Q: What surface does this nanobody cover on its target, a bacterial antibiotic biosynthesis monooxygenase?

Target: MIHVTATAYIVKGRRQEFIREFNANIPNVLTEKGCIQYIPTVDLVSGIERQIPPEEDTVVIIEQWKTIEDLEKHLVAPHMLEYRERVKDLVRSAELRITTSQLNSENA

Starting nanobody: QVQLVESGGGLVQAGGSLRLSCAASGSSSKPLVMGWYRQAPGKQRELVAAISLLGFIYYADSVKGRFTLSRDNAKNTVYLQMNSLKPEDTAVYYCNVWGRREYWGQGTQVTVSS

A model of the two together, with the target as the first chain:
Amino acid sequence: MIHVTATAYIVKGRRQEFIREFNANIPNVLTEKGCIQYIPTVDLVSGIERQIPPEEDTVVIIEQWKTIEDLEKHLVAPHMLEYRERVKDLVRSAELRITTSQLNSENA
Amino acid sequence: QVQLVESGGGLVQAGGSLRLSCAASGSSSKPLVMGWYRQAPGKQRELVAAISLLGFIYYADSVKGRFTLSRDNAKNTVYLQMNSLKPEDTAVYYCNVWGRREYWGQGTQVTVSS
Repeated sequence: MIHVTATAYIVKGRRQEFIREFNANIPNVLTEKGCIQYIPTVDLVSGIERQIPPEEDTVVIIEQWKTIEDLEKHLVAPHMLEYRERVKDLVRSAELRITTSQLNSENA
Repeated sequence: QVQLVESGGGLVQAGGSLRLSCAASGSSSKPLVMGWYRQAPGKQRELVAAISLLGFIYYADSVKGRFTLSRDNAKNTVYLQMNSLKPEDTAVYYCNVWGRREYWGQGTQVTVSS
């Protein structure tokens, strides 16, 4: 079980445009083998002290995949390659944090 | 800063072969996806092939069976072996590398004469 937190840094003022393109591609991603979760989120102003400062020009994608191989196939899926072309001028950069579940990790 | 160095283009007769290479330098991390796009005069740039870090590959339908993509992760280099070339393969071929940021090569011309 693979968890991905993908932070996309968006060109100022173009976050809604990015989210529209992202949402249009979600149905394609949800049909991929091993895709469990694929959700765009934005910072919520919570007031909780340990929250890092909210940013207007970021989108945090919350993902879950069965295996690393499923994630790797996702990266070269034709709908993903097409999506990247549609958003290329909207995204400044992105970072991925890729983690594996330690739930029920008895013999880790 | 990542820099892409492309090579291997040129003029070839229909049915011939060319091998393109693209080396990514200036970063210690391995790109998530490396690949090739092409653009013919007056047309939109189109995806040719892309390869993930673990070696999963997508090929455009127009090149399946004729082109072979591979990558050398130790050198951060991607190779496109182009066999059975056709005049419609004539285009500028661009190396594309995707990771934290997206990078493009300057392009290499491939010309296939009939």

A: It covers a helical face, including E72, L75, V76, L81 and R84, and the neighboring strand from R92 to E95. Numbering is sequential along each chain, with no antibody scheme. All structures and outcomes here come from computation, not measurement.

Q: The binder's S52, in CDR2, hydrogen-bonds to target E72, and W98, in CDR3, rests on target L75 and R84. Is S52→P/W98→L predicted to help or hurt?

A: Hurt. Proline cannot make the hydrogen bond, the binder's L53 loses its backbone bond to E72 too, and L98 reaches only R84. Weaker anchoring at E72 may explain it, though either mutation could contribute.

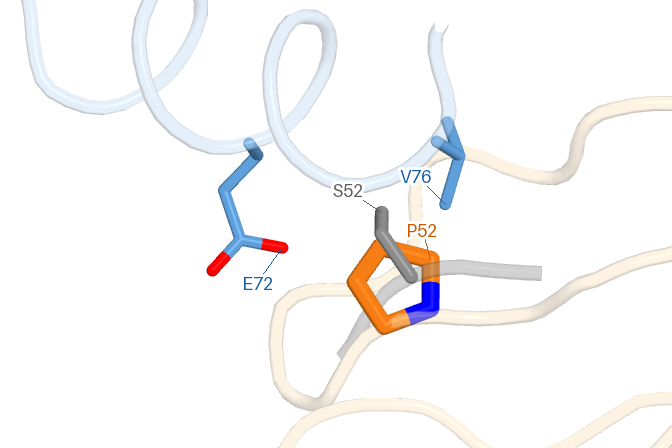
S52→P beside target E72 and V76, with the old side chain gray, the new one orange and target residues blue. Only one of the repeated predictions is pictured each time, with dashes for its possible hydrogen bonds; some don't hold up in repeat predictions, and the text doesn't count them.

Q: L32 in CDR1 touches target L96, while L53 bonds to target E72 through its backbone. Estimate whether L32→I/L53→Y improves, impairs or maintains binding.

A: It likely maintains it, by prediction. I32 touches target L75 and L96, and Y53 keeps the backbone bond, which needs no particular side chain.

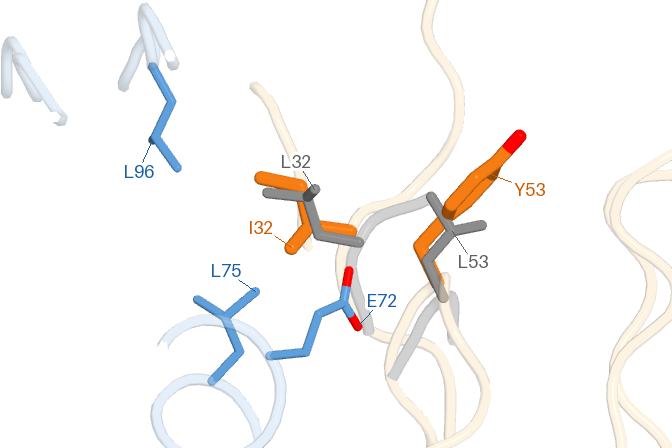
L32→I/L53→Y with target E72, L75 and L96.

Q: Back to the starting design, where A50 sits against target L81 and S52 bonds to target E72. Gain, loss or no change from A50→L/S52→H?

A: A large predicted loss, with no reliable binding arrangement. Both side chains grow, perhaps beyond the room available against the helices.

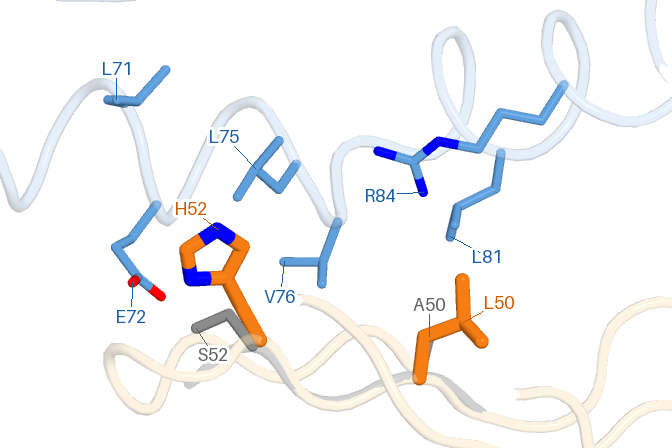
A50→L/S52→H laid onto the earlier pose, near target E72, L75, V76 and L81.

Q: V33 in CDR1 nestles against target L75 and V76. Would V33→Q bind more weakly or more strongly than the best design so far?

A: Much more weakly, the prediction says, and its placement is uncertain. A longer, polar side chain probably suits this hydrophobic patch poorly.

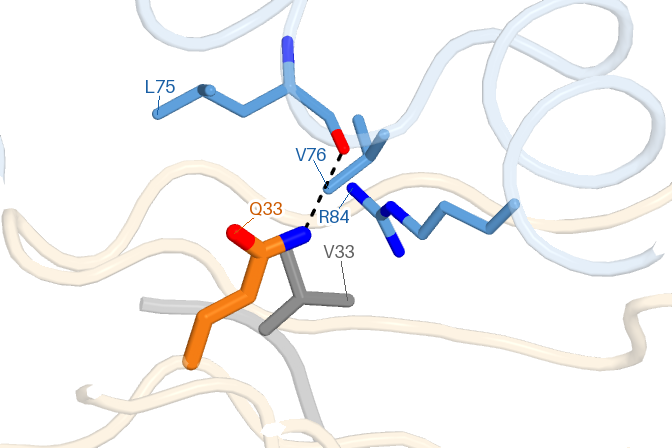
V33→Q with target L75, V76 and R84.

Q: Y58 in CDR2 covers target V76, P78 and L81. R100 in CDR3 pairs backbones with target A94 and forms a salt bridge with E95. Does Y58→R/R100→P gain affinity?

A: No, predicted affinity drops. R58 bonds to the backbone of V76 but leaves L81. P100 touches S93 and A94, yet lacks both the charge and the backbone NH, and loses both polar links, a plausible cost.

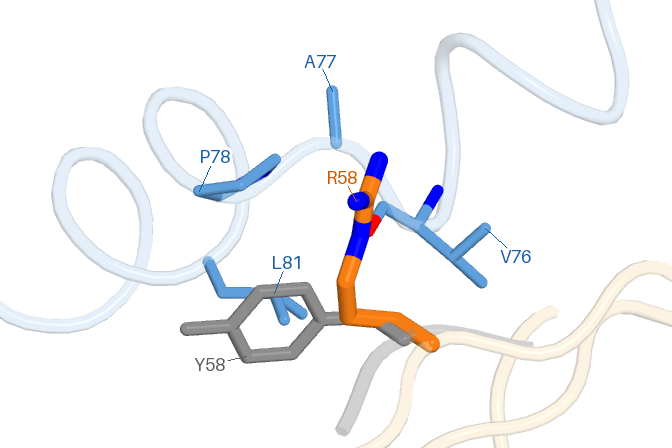
Y58→R with target V76, A77, P78 and L81.

Q: I51 only grazes target V76, and R100 has those two links. In which direction does I51→V/R100→V push binding?

A: Downward, in the prediction. V51 still grazes V76, and V100 keeps the backbone bond but loses E95. That suggests the salt bridge matters, although the mutations are not separated.

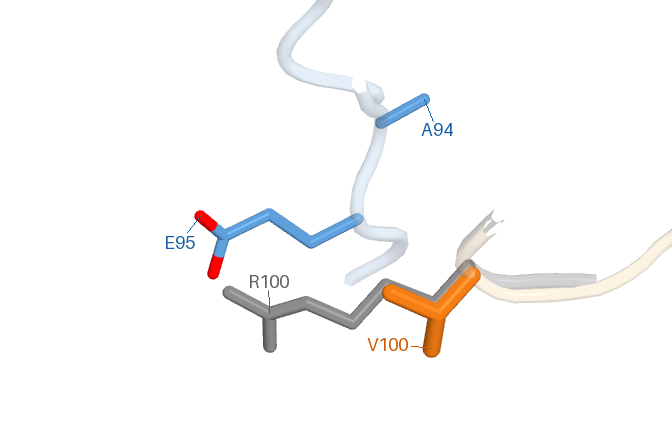
R100→V with target A94 and E95.

Q: Would S52→G/Y58→E help or hurt, given the serine's bond to target E72 and the tyrosine's hold on target V76, P78 and L81?

A: It is predicted to hurt. Glycine loses the hydrogen bond, and E58 touches V76 and P78 but not L81. Either loss could be responsible.

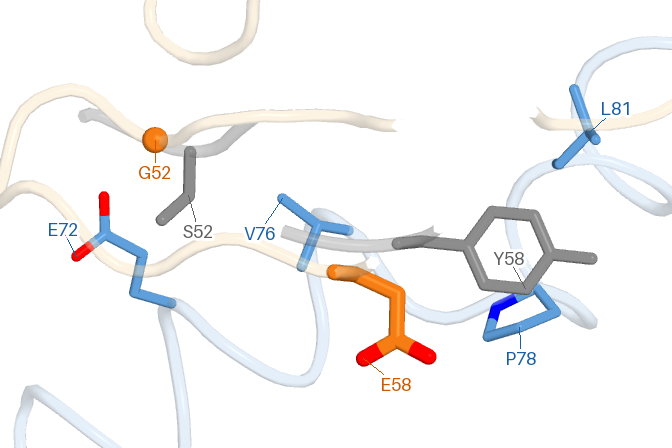
S52→G/Y58→E with target E72, V76, P78 and L81.

Q: L54 lies against target I68 and E72 and, like S52, bonds to E72, though through its backbone. What is your estimate for S52→H/L54→Y?

A: Predicted binding is severely impaired, with no trustworthy pose. Histidine at 52 appears in both variants that contain it alongside a large loss, so crowding there is a reasonable suspicion.

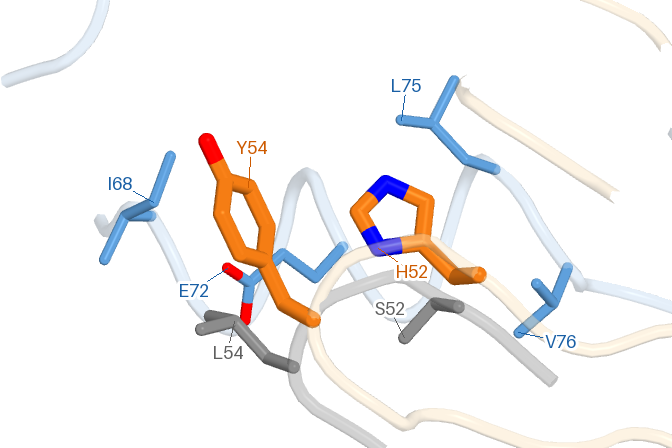
S52→H/L54→Y with target I68, E72, L75 and V76.

Q: L53 bonds to target E72 by its backbone, and F56 lies across target E69, E72 and K73. Gain, loss or no change from L53→F/F56→L?

A: A large predicted loss, leaving no dependable pose. Since a variant with tyrosine at 53 holds up, removing the ring at 56 is the likelier cause, though unproven.

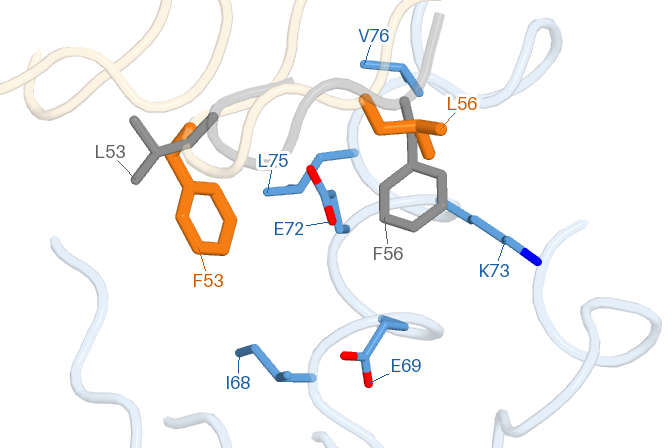
L53→F/F56→L with target I68, E69, E72 and K73.

Q: L32 touches target L96, and L54 touches target I68 and E72. Would L32→E/L54→F bind more weakly or more strongly?

A: Probably neither; the predictions are roughly equal. F54 preserves the leucine's contacts, while E32 only brushes target L75 and L96. Position 32 seems to need no hydrophobic side chain.

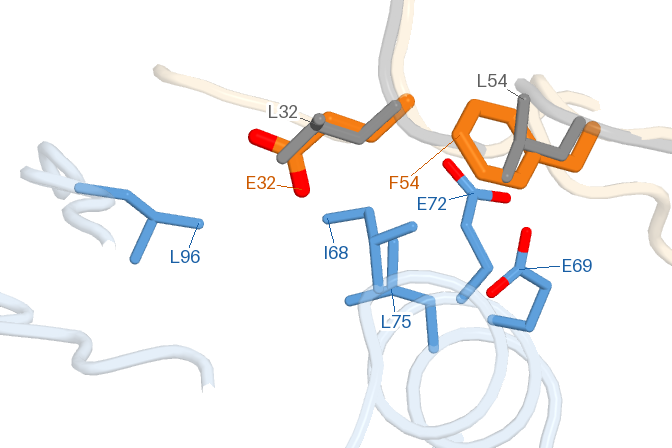
L32→E/L54→F with target I68, E72, L75 and L96.

Q: Does S52→Y alone, replacing the hydroxyl that bonds to target E72, raise affinity?

A: No, predicted affinity falls sharply, and no convincing pose emerges. Tyrosine also has a hydroxyl, but its ring probably cannot fit where serine does.

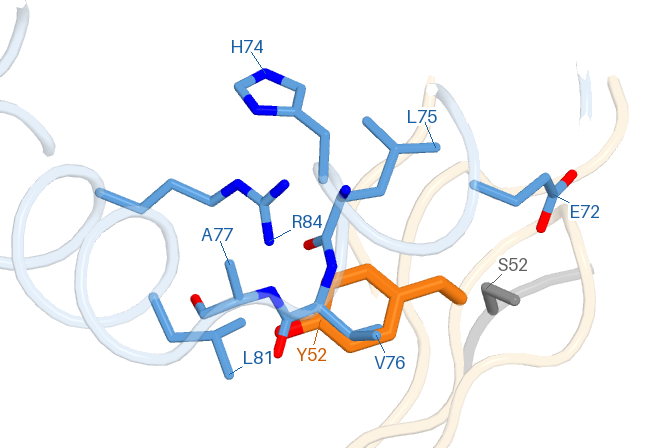
S52→Y laid onto the earlier pose, near target E72, L75, V76 and L81.

Q: With L32 on target L96 and V33 on target L75 and V76, which way does L32→F/V33→Y push binding?

A: Far downward, as modelled, with no settled placement. Position 32 tolerates other changes, whereas glutamine at 33 is also costly, so I suspect 33 needs to stay compact.

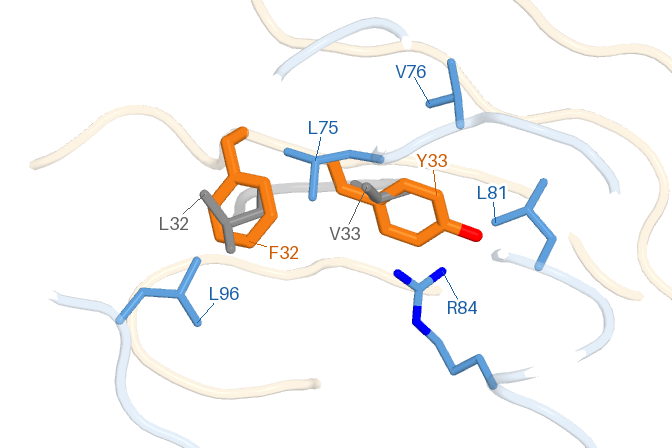
L32→F/V33→Y with target L75, V76, L81 and L96.

Q: The starting design remains the best so far, with L53's backbone on target E72 and Y58 on target V76, P78 and L81. Would L53→R/Y58→E help or hurt?

A: It is predicted to help, and both mutations carry forward. R53 keeps the backbone bond and E58 touches all three residues, so the contacts do not explain the gain. Positive charge near E72 might contribute. The result also points toward glycine as the trouble in S52→G/Y58→E.

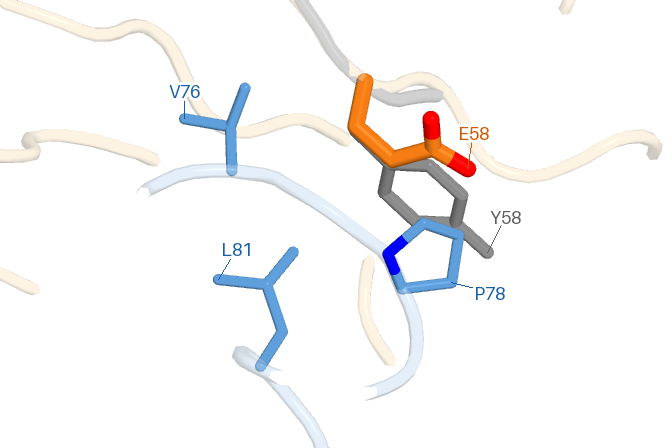
Y58→E with target V76, P78 and L81.

Q: In this design, L32 just skims target L75 and L96. Does L32→D improve, impair or maintain binding?

A: It improves predicted binding and is kept. D32 skims only L75 and makes no new bond, so the contacts offer no clear reason.

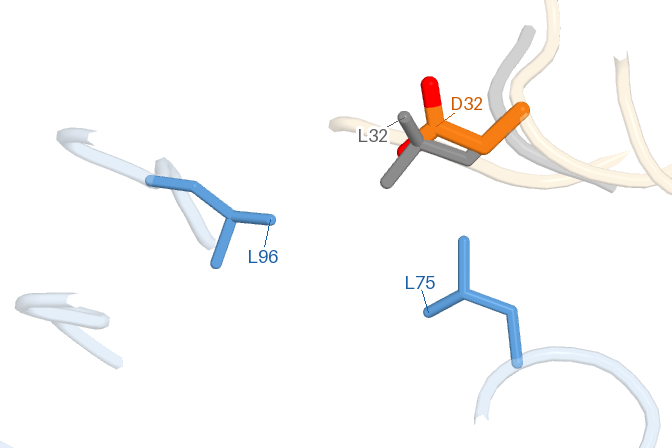
L32→D with target L75 and L96.

Q: K30 in CDR1 has no consistent target contact, and W98 now leans only on target R84. Gain, loss or no change from K30→P/W98→L?

A: A predicted gain, and both are kept. P30 makes no consistent contact either, and L98 stays on R84. Elsewhere, the binder's R53 gains a salt bridge to target E72, and its E102 is no longer close to the like-charged target E85. Those shifts may explain it, but neither mutation can take sole credit.

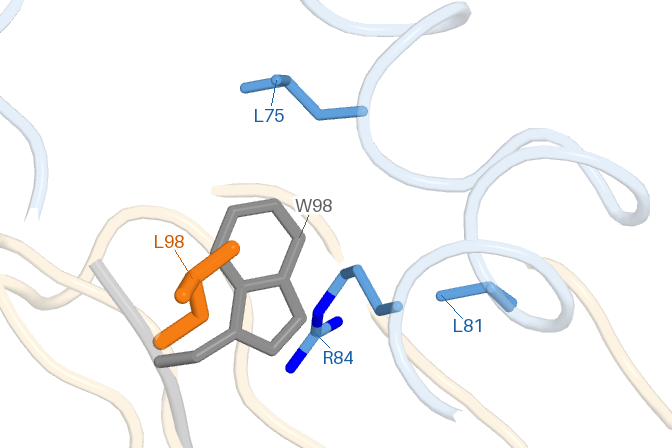
W98→L with target L75, L81 and R84.

Q: F56 still spans target E69, E72 and K73. Would F56→K bind more weakly or more strongly than the best design so far?

A: More weakly, by prediction, so it is dropped. Lysine touches the same residues without forming a salt bridge, and the binder's R53 loses its bridge to E72. The ring may support this arrangement better than a flexible chain.

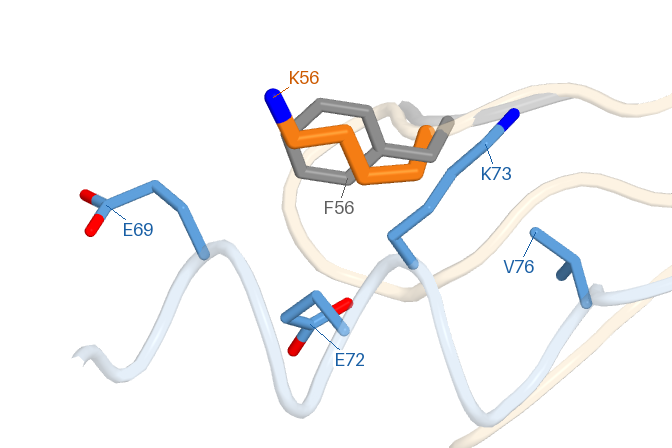
F56→K with target E69, E72, K73 and V76.

Q: The binder's N96, in CDR3, now hydrogen-bonds to target R84. Is N96→I a gain in affinity?

A: No, it reduces predicted affinity. Isoleucine makes no lasting contact, and the binder's E102 loses its salt bridge to R84 and sits near target E85 again. Asparagine probably helps organize this polar cluster.

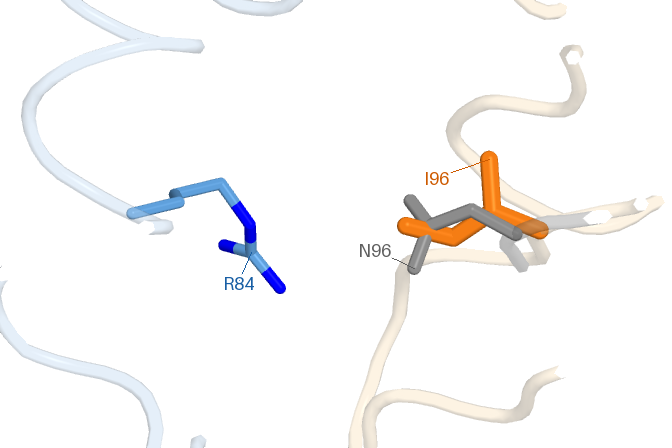
N96→I with target R84.

Q: Which design is best overall?

A: The one carrying K30→P/L32→D/L53→R/Y58→E/W98→L. It is predicted to bind far better than the start, with a confidently modelled interface.

Final nanobody: QVQLVESGGGLVQAGGSLRLSCAASGSSSPPDVMGWYRQAPGKQRELVAAISRLGFIEYADSVKGRFTLSRDNAKNTVYLQMNSLKPEDTAVYYCNVLGRREYWGQGTQVTVSS

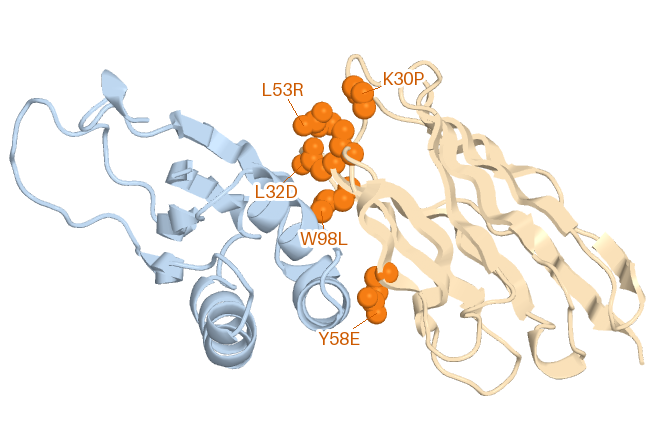
The final complex, with the target pale blue, the binder pale orange and side chains that differ from the start as orange spheres.

Q: What does this target want from a binder?

A: The predictions favor a binder that grips target E72 through a small serine at 52, the backbones of 53 and 54, and an arginine at 53, with phenylalanine alongside at 56. They favor compact, nonpolar V33 and A50 against the target's L75, V76 and L81. In CDR3, they favor N96 and E102 as polar partners for target R84, and R100 pairing with target A94 and E95.

Binder position 32 does well with aspartate, and 58 and 98 can do without their rings in the right combination. The predictions argue against bulk at 33 or 52, losing the serine's hydrogen bond, replacing the ring at 56, and putting nonpolar side chains at 96 or 100.